Side-chain changes in a minibinder against YdzF

The binder covered a two-part surface on YdzF, a putative helix-turn-helix transcriptional regulator from Actinomycetes. One part was a loop bearing tryptophan, proline and leucine that ran into a strand. The other was a mostly helical patch mixing charged and nonpolar side chains.

Target sequence: MRGLAEPQCPVDTAMGVLSGRWKGSILWRLHENGAMRPGELRREISGVSEAVLLRQLAELVDDGLVVRTDHGTWPLHVSYEISEYGATAGPLVEQLCAWGRAHQARIG

Starting binder, 86 residues: MKSPRAALEELLRDLDGYEDEEVALNAQYIADNIEEFAEPEILDLAERFANMAIEKIENGDLSPEKRREYRRLADRLLAEIERARQ

Modelled complex:
Amino acid sequence: MRGLAEPQCPVDTAMGVLSGRWKGSILWRLHENGAMRPGELRREISGVSEAVLLRQLAELVDDGLVVRTDHGTWPLHVSYEISEYGATAGPLVEQLCAWGRAHQARIG
Amino acid sequence: MKSPRAALEELLRDLDGYEDEEVALNAQYIADNIEEFAEPEILDLAERFANMAIEKIENGDLSPEKRREYRRLADRLLAEIERARQ
Repeated sequence: MRGLAEPQCPVDTAMGVLSGRWKGSILWRLHENGAMRPGELRREISGVSEAVLLRQLAELVDDGLVVRTDHGTWPLHVSYEISEYGATAGPLVEQLCAWGRAHQARIG
Repeated sequence: MKSPRAALEELLRDLDGYEDEEVALNAQYIADNIEEFAEPEILDLAERFANMAIEKIENGDLSPEKRREYRRLADRLLAEIERARQ
């Protein structure tokens, strides 16, 4: 039974999880490349600052889409990779990229 | 665990691939374990790392509080290197 307002449409739920200027790009790069360090991600995603990137990564981790690994070996570093659950969104992200490329080509 | 030389060479080779926090924590690690880095050539590499870390931290997109915290760790490494050379 719905409360006072209509339940969120499933597509709105998906967009809510993927919303944000950078999350689609992050998921795409992790889907394509496997585990990456934040600096590697920044080199692949034009225009994002480290602070913004780290905040977006934290949200994706909180949503269970990305796994952060703190490697305890010298030299100290962390990496991020798509989770098993996040990988189920991989085909969606691929189609979003394909559509985006087609749209870019259409508007020239 | 990589040797002091190998780890410093990796850090120097791809420093931009590390987060500012990682850079600061690696500086802390070297400072805390300075006796493992005490050979003159290794101290030279550590000093290069410390100077590059400072540059990265000062140019990073950091809150003033985090910049100050990370900078302190890198400065401490420089101090430990100087002490180890004596």

All structures and effects on binding were computed, so they are presumably reasonable guesses from a prediction model and not measurements. Each mutant was made from the working design, meaning the best design up to that point.

The first mutant, p.Ala7Ser, changed an alanine in the binder's first helix that rested against target Trp74 and Pro75. Next to the working design, it was predicted to bind about equally well, and alanine stayed. The mutant could not be placed reliably on the target, so the role of the added hydroxyl was unknown.

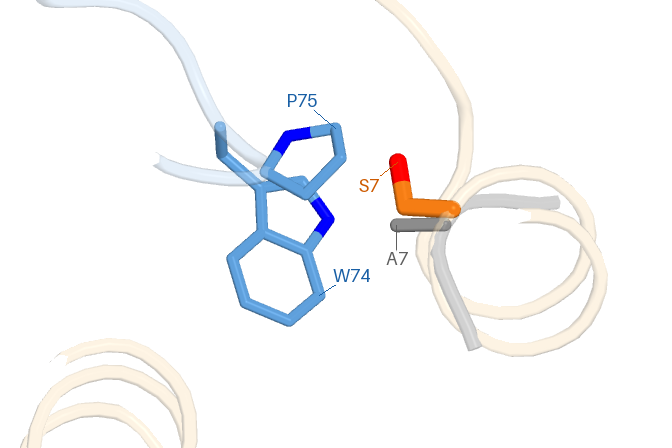
The p.Ala7Ser change beside target Trp74 and Pro75, with the old side chain gray, the new one orange and target residues blue. These views use one predicted model apiece and draw its polar contacts as dashes; the text follows the consensus of the predictions, so the two can differ.

In the second helix, p.Glu22Asp shortened a glutamate that lay against target His77 and Val78 and hydrogen-bonded to the Val78 backbone. Grafting it onto the working design left the predicted grip about the same, and it was not kept. Aspartate preserved the hydrogen bond and touched target Leu76 and His77, while binder Glu10 gained a salt bridge to target Arg37. Either length apparently reached the strand.

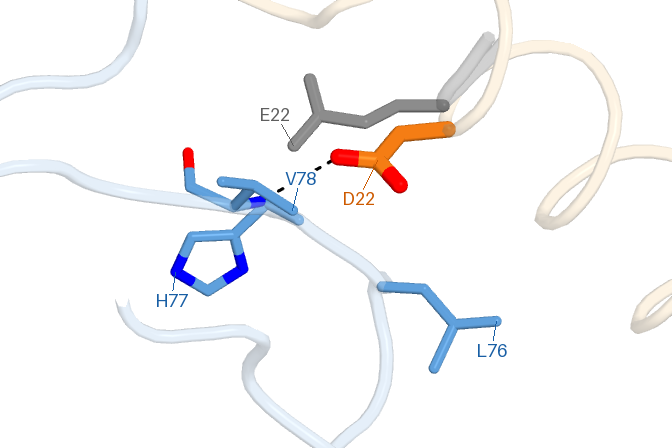
The p.Glu22Asp change with target Leu76, His77 and Val78.

The change p.Pro4Ala replaced a first-helix proline that only grazed target Trp74. Computed affinity held, and proline stayed. Alanine made equally faint contact, suggesting that neither side chain contributed much.

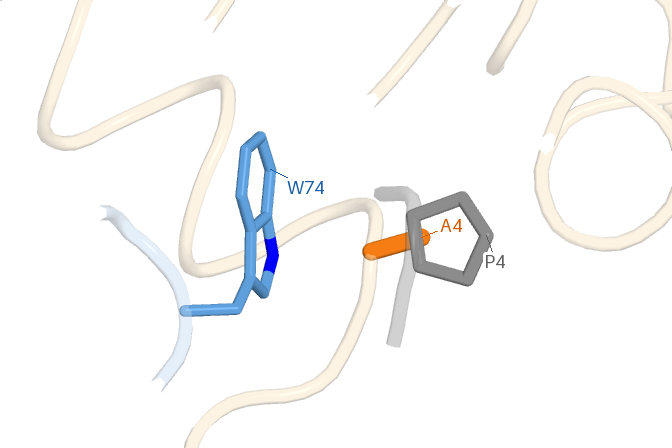
The p.Pro4Ala change beside target Trp74.

In the loop after the first helix, p.Tyr18His replaced a tyrosine that leaned on target Arg37 and His77. In short, the prediction was worse binding, so tyrosine remained. No dependable arrangement of the complex emerged, leaving it a conjecture that the smaller ring covered those residues less well.

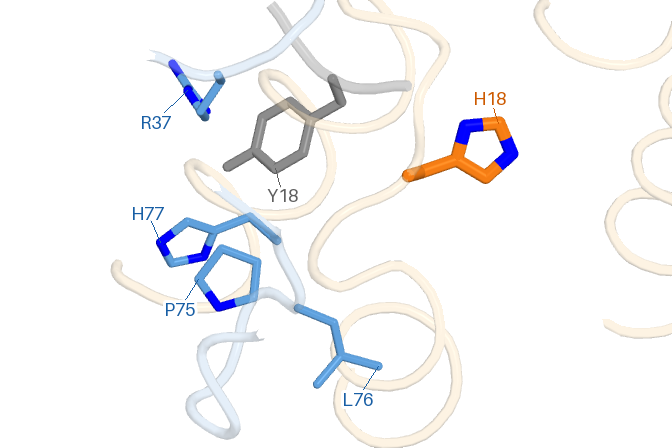
The p.Tyr18His mutant laid onto the earlier design's pose, with target Arg37, Pro75, Leu76 and His77.

Next door, p.Glu19Arg reversed the charge of a glutamate that touched target Pro38 and Leu54 and sat near the similarly charged target Glu50. Modelled binding afterwards was about the same, and the change was set aside. Arginine reached target Pro38, Glu50, Leu54 and Val78 but approached target Arg68, perhaps trading one repulsion for another.

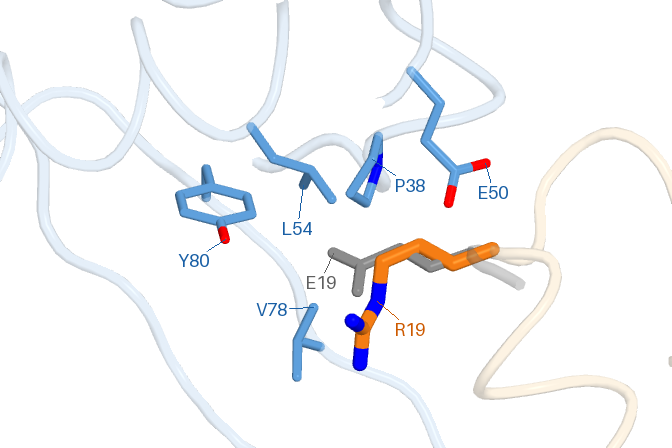
The p.Glu19Arg change with target Pro38, Glu50, Leu54 and Val78.

The mutant p.Tyr29Trp enlarged a second-helix aromatic residue that lay against target Trp74. The model suggested that this did not affect recognition, so tyrosine stayed. The new ring met the same target residue, and its extra area apparently added little.

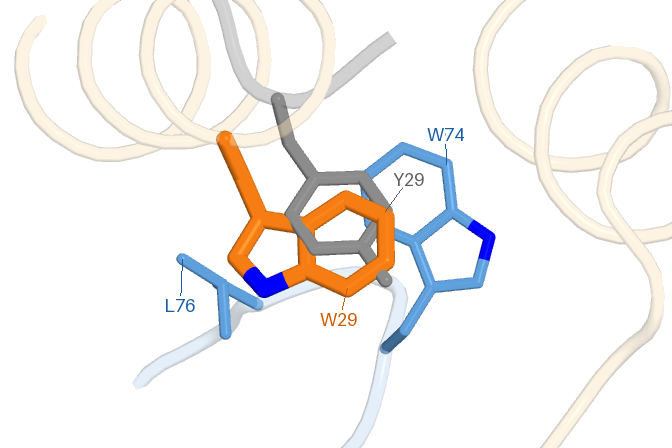
The p.Tyr29Trp change with target Trp74 and Leu76.

With p.Ala7Gly, the first helix lost the methyl group that rested on target Trp74 and Pro75. This mutant was predicted to bind far better than the working design and took its place. Glycine itself hardly touched the target, but binder Lys2 gained a backbone-to-backbone hydrogen bond with target Trp74 and contact with Pro75, and binder Ser3 gained a backbone hydrogen bond to the same tryptophan. Glycine usually costs helix stability, but here it probably made room for the target loop to settle against the start of the binder chain.

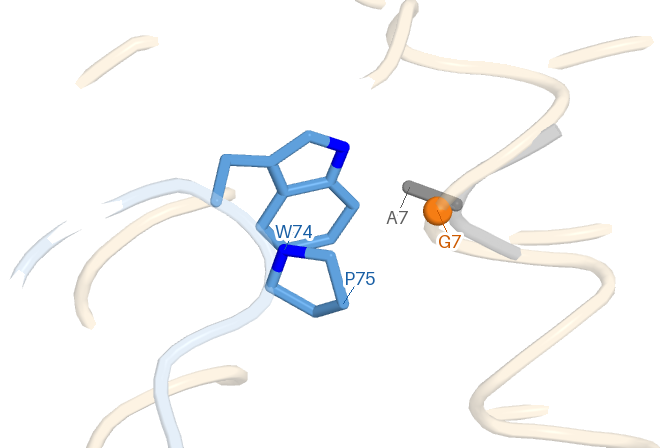
The p.Ala7Gly change with target Trp74 and Pro75.

Near the end of the first helix, p.Asp16Gln replaced an aspartate that only brushed target Gly39 and Arg43. Adding it to the working design greatly loosened the predicted grip, and aspartate stayed. The mutant had no reliable placement, so contacts could not explain the loss. Removing a negative charge near target Arg43 may have mattered.

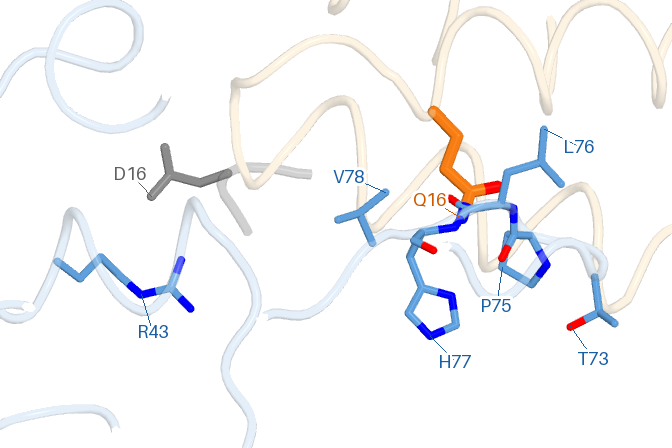
The p.Asp16Gln mutant laid onto the earlier design's pose, with target Arg43, Thr73 and Pro75 to Val78.

The change p.Glu19Thr put a small, neutral residue in place of the loop glutamate that touched target Pro38 and Leu54. As a result, computed affinity increased, and threonine was carried forward. It kept both contacts and added target Glu50, while binder Lys56 no longer sat near the like charge of target Arg42. Arginine had also removed the acid, without benefit in an earlier working design, so a compact, uncharged side chain seemed to be what suited this spot.

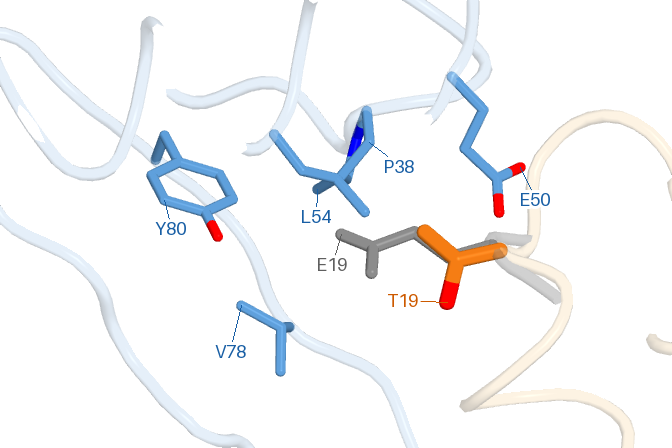
The p.Glu19Thr change with target Pro38, Glu50, Leu54 and Val78.

At the tip of the first helix, p.Gly17Leu added a side chain where glycine had scarcely reached target Arg37, Gly39 and Arg43. The short version was better expected binding, and leucine joined the working design. It lay against target Gly39, Glu40 and Arg43, probably covering surface that glycine had left open, since even charged residues offer nonpolar stems. Nearby charges also shifted and may have contributed. Binder Asp16 gained a salt bridge to target Arg43, while binder Asp14 lost its bridges to target Arg37 and Arg43 and its unfavorable closeness to Glu40.

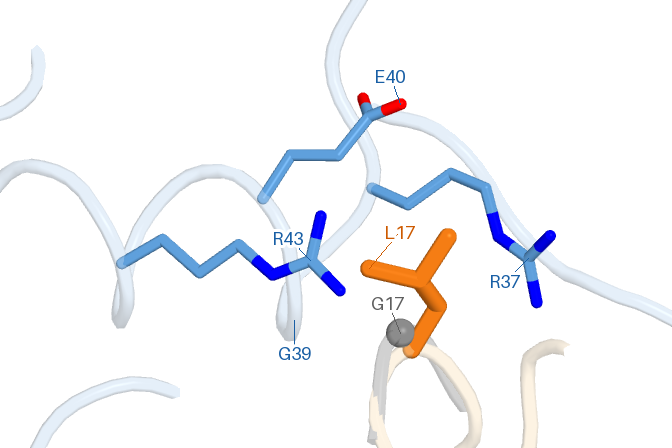
The p.Gly17Leu change with target Arg37, Gly39, Glu40 and Arg43.

The mutant p.Met1Ser altered the binder's first residue, which touched target Thr73. Predicted binding afterwards was about the same, and methionine stayed. Serine hydrogen-bonded to the target Trp74 backbone, and binder Leu17 gained a backbone hydrogen bond to target Arg37. Such bonds replace bonds to water, which may be why they brought no clear gain.

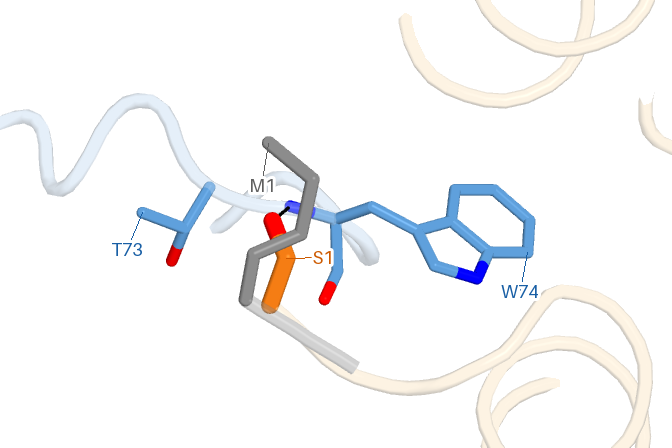
The p.Met1Ser change with target Thr73 and Trp74.

The change p.Gly7Tyr placed a large ring where the first-helix glycine made only glancing contact with target Trp74 and Pro75. The model suggested that it severely hindered recognition, so glycine remained. Tyrosine pressed against both residues, and new contacts appeared elsewhere, but target Trp74 lost its hydrogen bonds with binder Lys2 and Ser3 and its contact with binder Leu8. With alanine and serine alike and glycine far ahead in the predictions, this position appeared to need empty space.

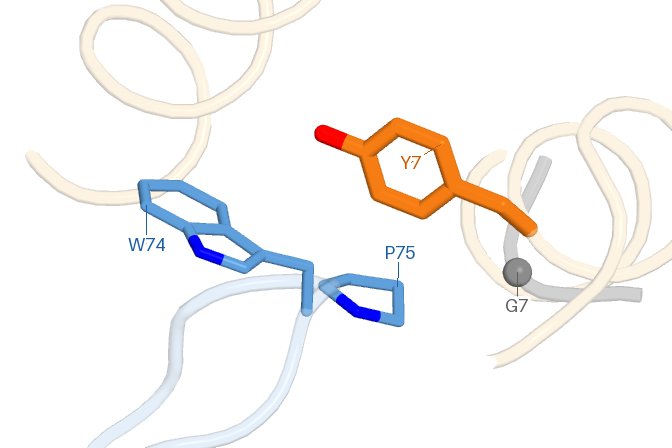
The p.Gly7Tyr change with target Trp74 and Pro75.

In p.Leu17Tyr, an aromatic ring replaced the helix-end leucine that covered target Gly39, Glu40 and Arg43. Next to the working design, the mutant was predicted to bind worse, and it was dropped. Tyrosine kept those contacts and added a backbone hydrogen bond to target Arg37, so the contacts did not explain the decline. Leucine may simply have fitted better than either tiny glycine or a broad ring.

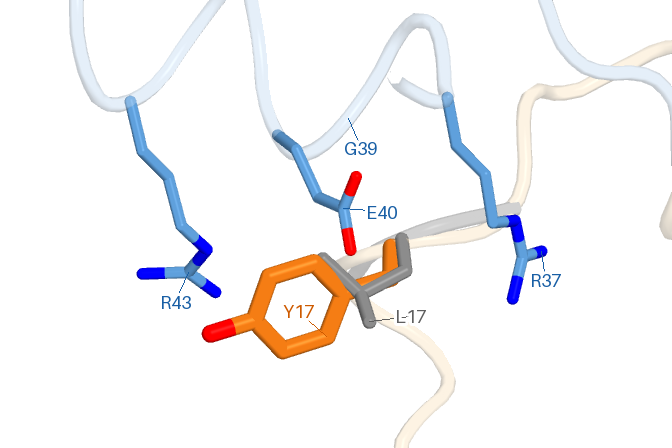
The p.Leu17Tyr change with target Arg37, Gly39, Glu40 and Arg43.

Midway along the first helix, p.Glu10Asp shortened a glutamate that by then only skimmed target Arg37 and Pro75. Grafting it onto the working design left the modelled grip essentially unchanged, and glutamate stayed. Aspartate made no lasting contact with the target, suggesting that the original touch was dispensable.

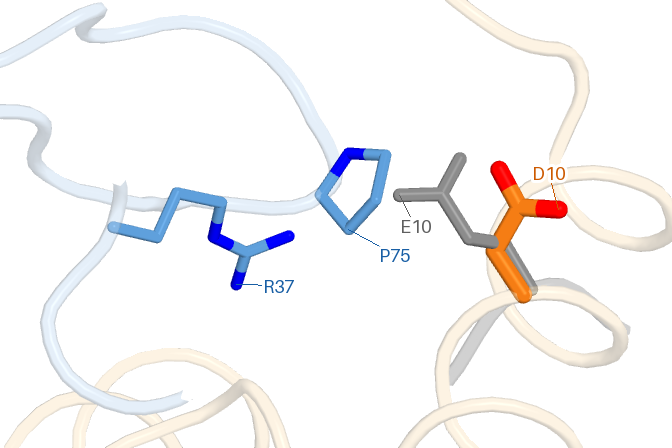
The p.Glu10Asp change with target Arg37 and Pro75.

The mutant p.Glu10Val swapped the same lightly engaged glutamate for a branched, nonpolar residue. Expected affinity held, and the change was not kept. Valine settled against target Pro75, but this position seemed largely indifferent to charge and to a little extra packing.

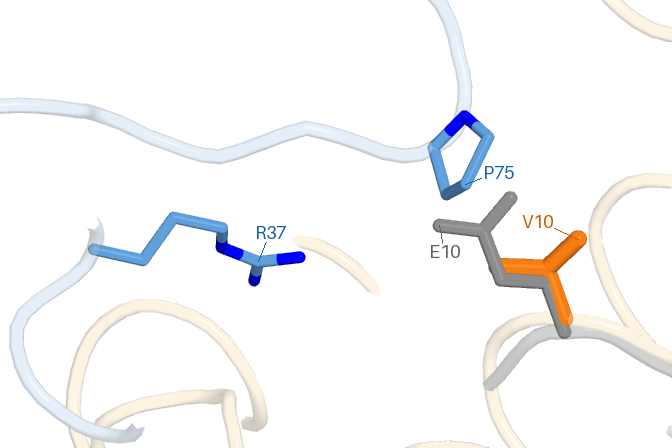
The p.Glu10Val change with target Arg37 and Pro75.

In the second helix, p.Ile30Val trimmed a carbon from an isoleucine that adjoined target Trp74. The prediction, in brief, was no real change in binding, and isoleucine stayed. Valine still reached the tryptophan, which probably sufficed, and binder Asp61 gained contact with target Ala51.

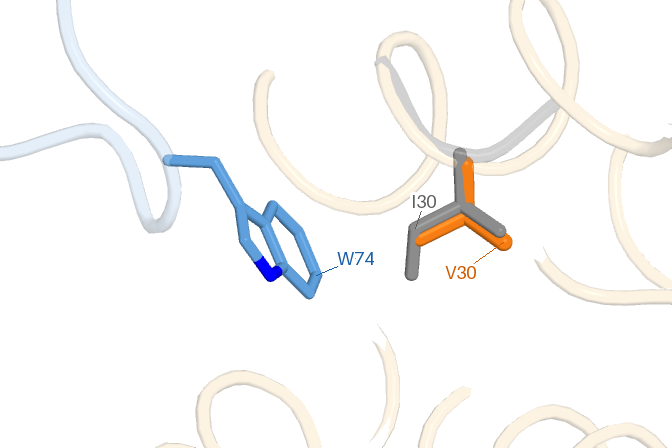
The p.Ile30Val change beside target Trp74.

The change p.Asn26Met replaced a second-helix asparagine that lay along target Trp74, Pro75 and Leu76 and hydrogen-bonded to the Leu76 backbone. Predicted binding afterwards was far weaker, so asparagine remained. Methionine touched the same residues but lacked the hydrogen bond, probably leaving a target backbone group covered without a partner. A new backbone hydrogen bond from binder Leu17 to target Arg37 and contact between binder Asp61 and target Ala51 did not compensate.

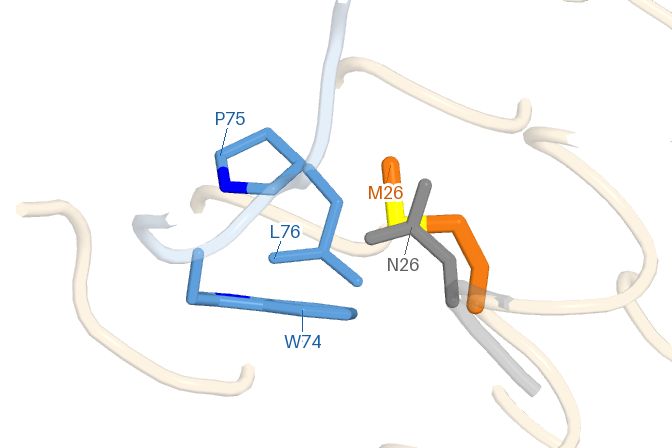
The p.Asn26Met change with target Trp74, Pro75 and Leu76.

The best design of the series combined p.Ala7Gly, p.Gly17Leu and p.Glu19Thr. It was predicted to bind far better than the start, with a confidently modelled interface.

Final sequence: MKSPRAGLEELLRDLDLYTDEEVALNAQYIADNIEEFAEPEILDLAERFANMAIEKIENGDLSPEKRREYRRLADRLLAEIERARQ

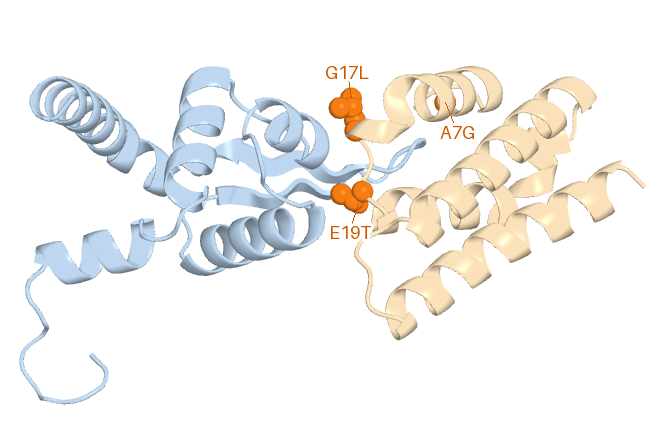
The whole final complex, with the target pale blue, the binder pale orange and side chains that differ from the start as orange spheres.

Overall, the predictions favored a binder that enclosed target Trp74 without crowding it. Binder Leu8, Leu11, Tyr29, Ile30 and Phe37 supplied nonpolar contact, while Gly7 apparently left room for the backbone hydrogen bonds of Lys2 and Ser3. The target backbone at Leu76 and Val78 was met by polar partners, asparagine at binder position 26 and either acid at 22. Toward the target's helical patch, the predictions favored binder Asp16 near target Arg43, followed in the binder by aliphatic Leu17, aromatic Tyr18 and small, neutral Thr19. Binder positions 1, 4, 10, 29 and 30 tolerated the changes tried. The predictions argued against bulk at 7, glutamine at 16, tyrosine at 17, histidine at 18, and giving up the hydrogen bond at 26 for nonpolar contact alone.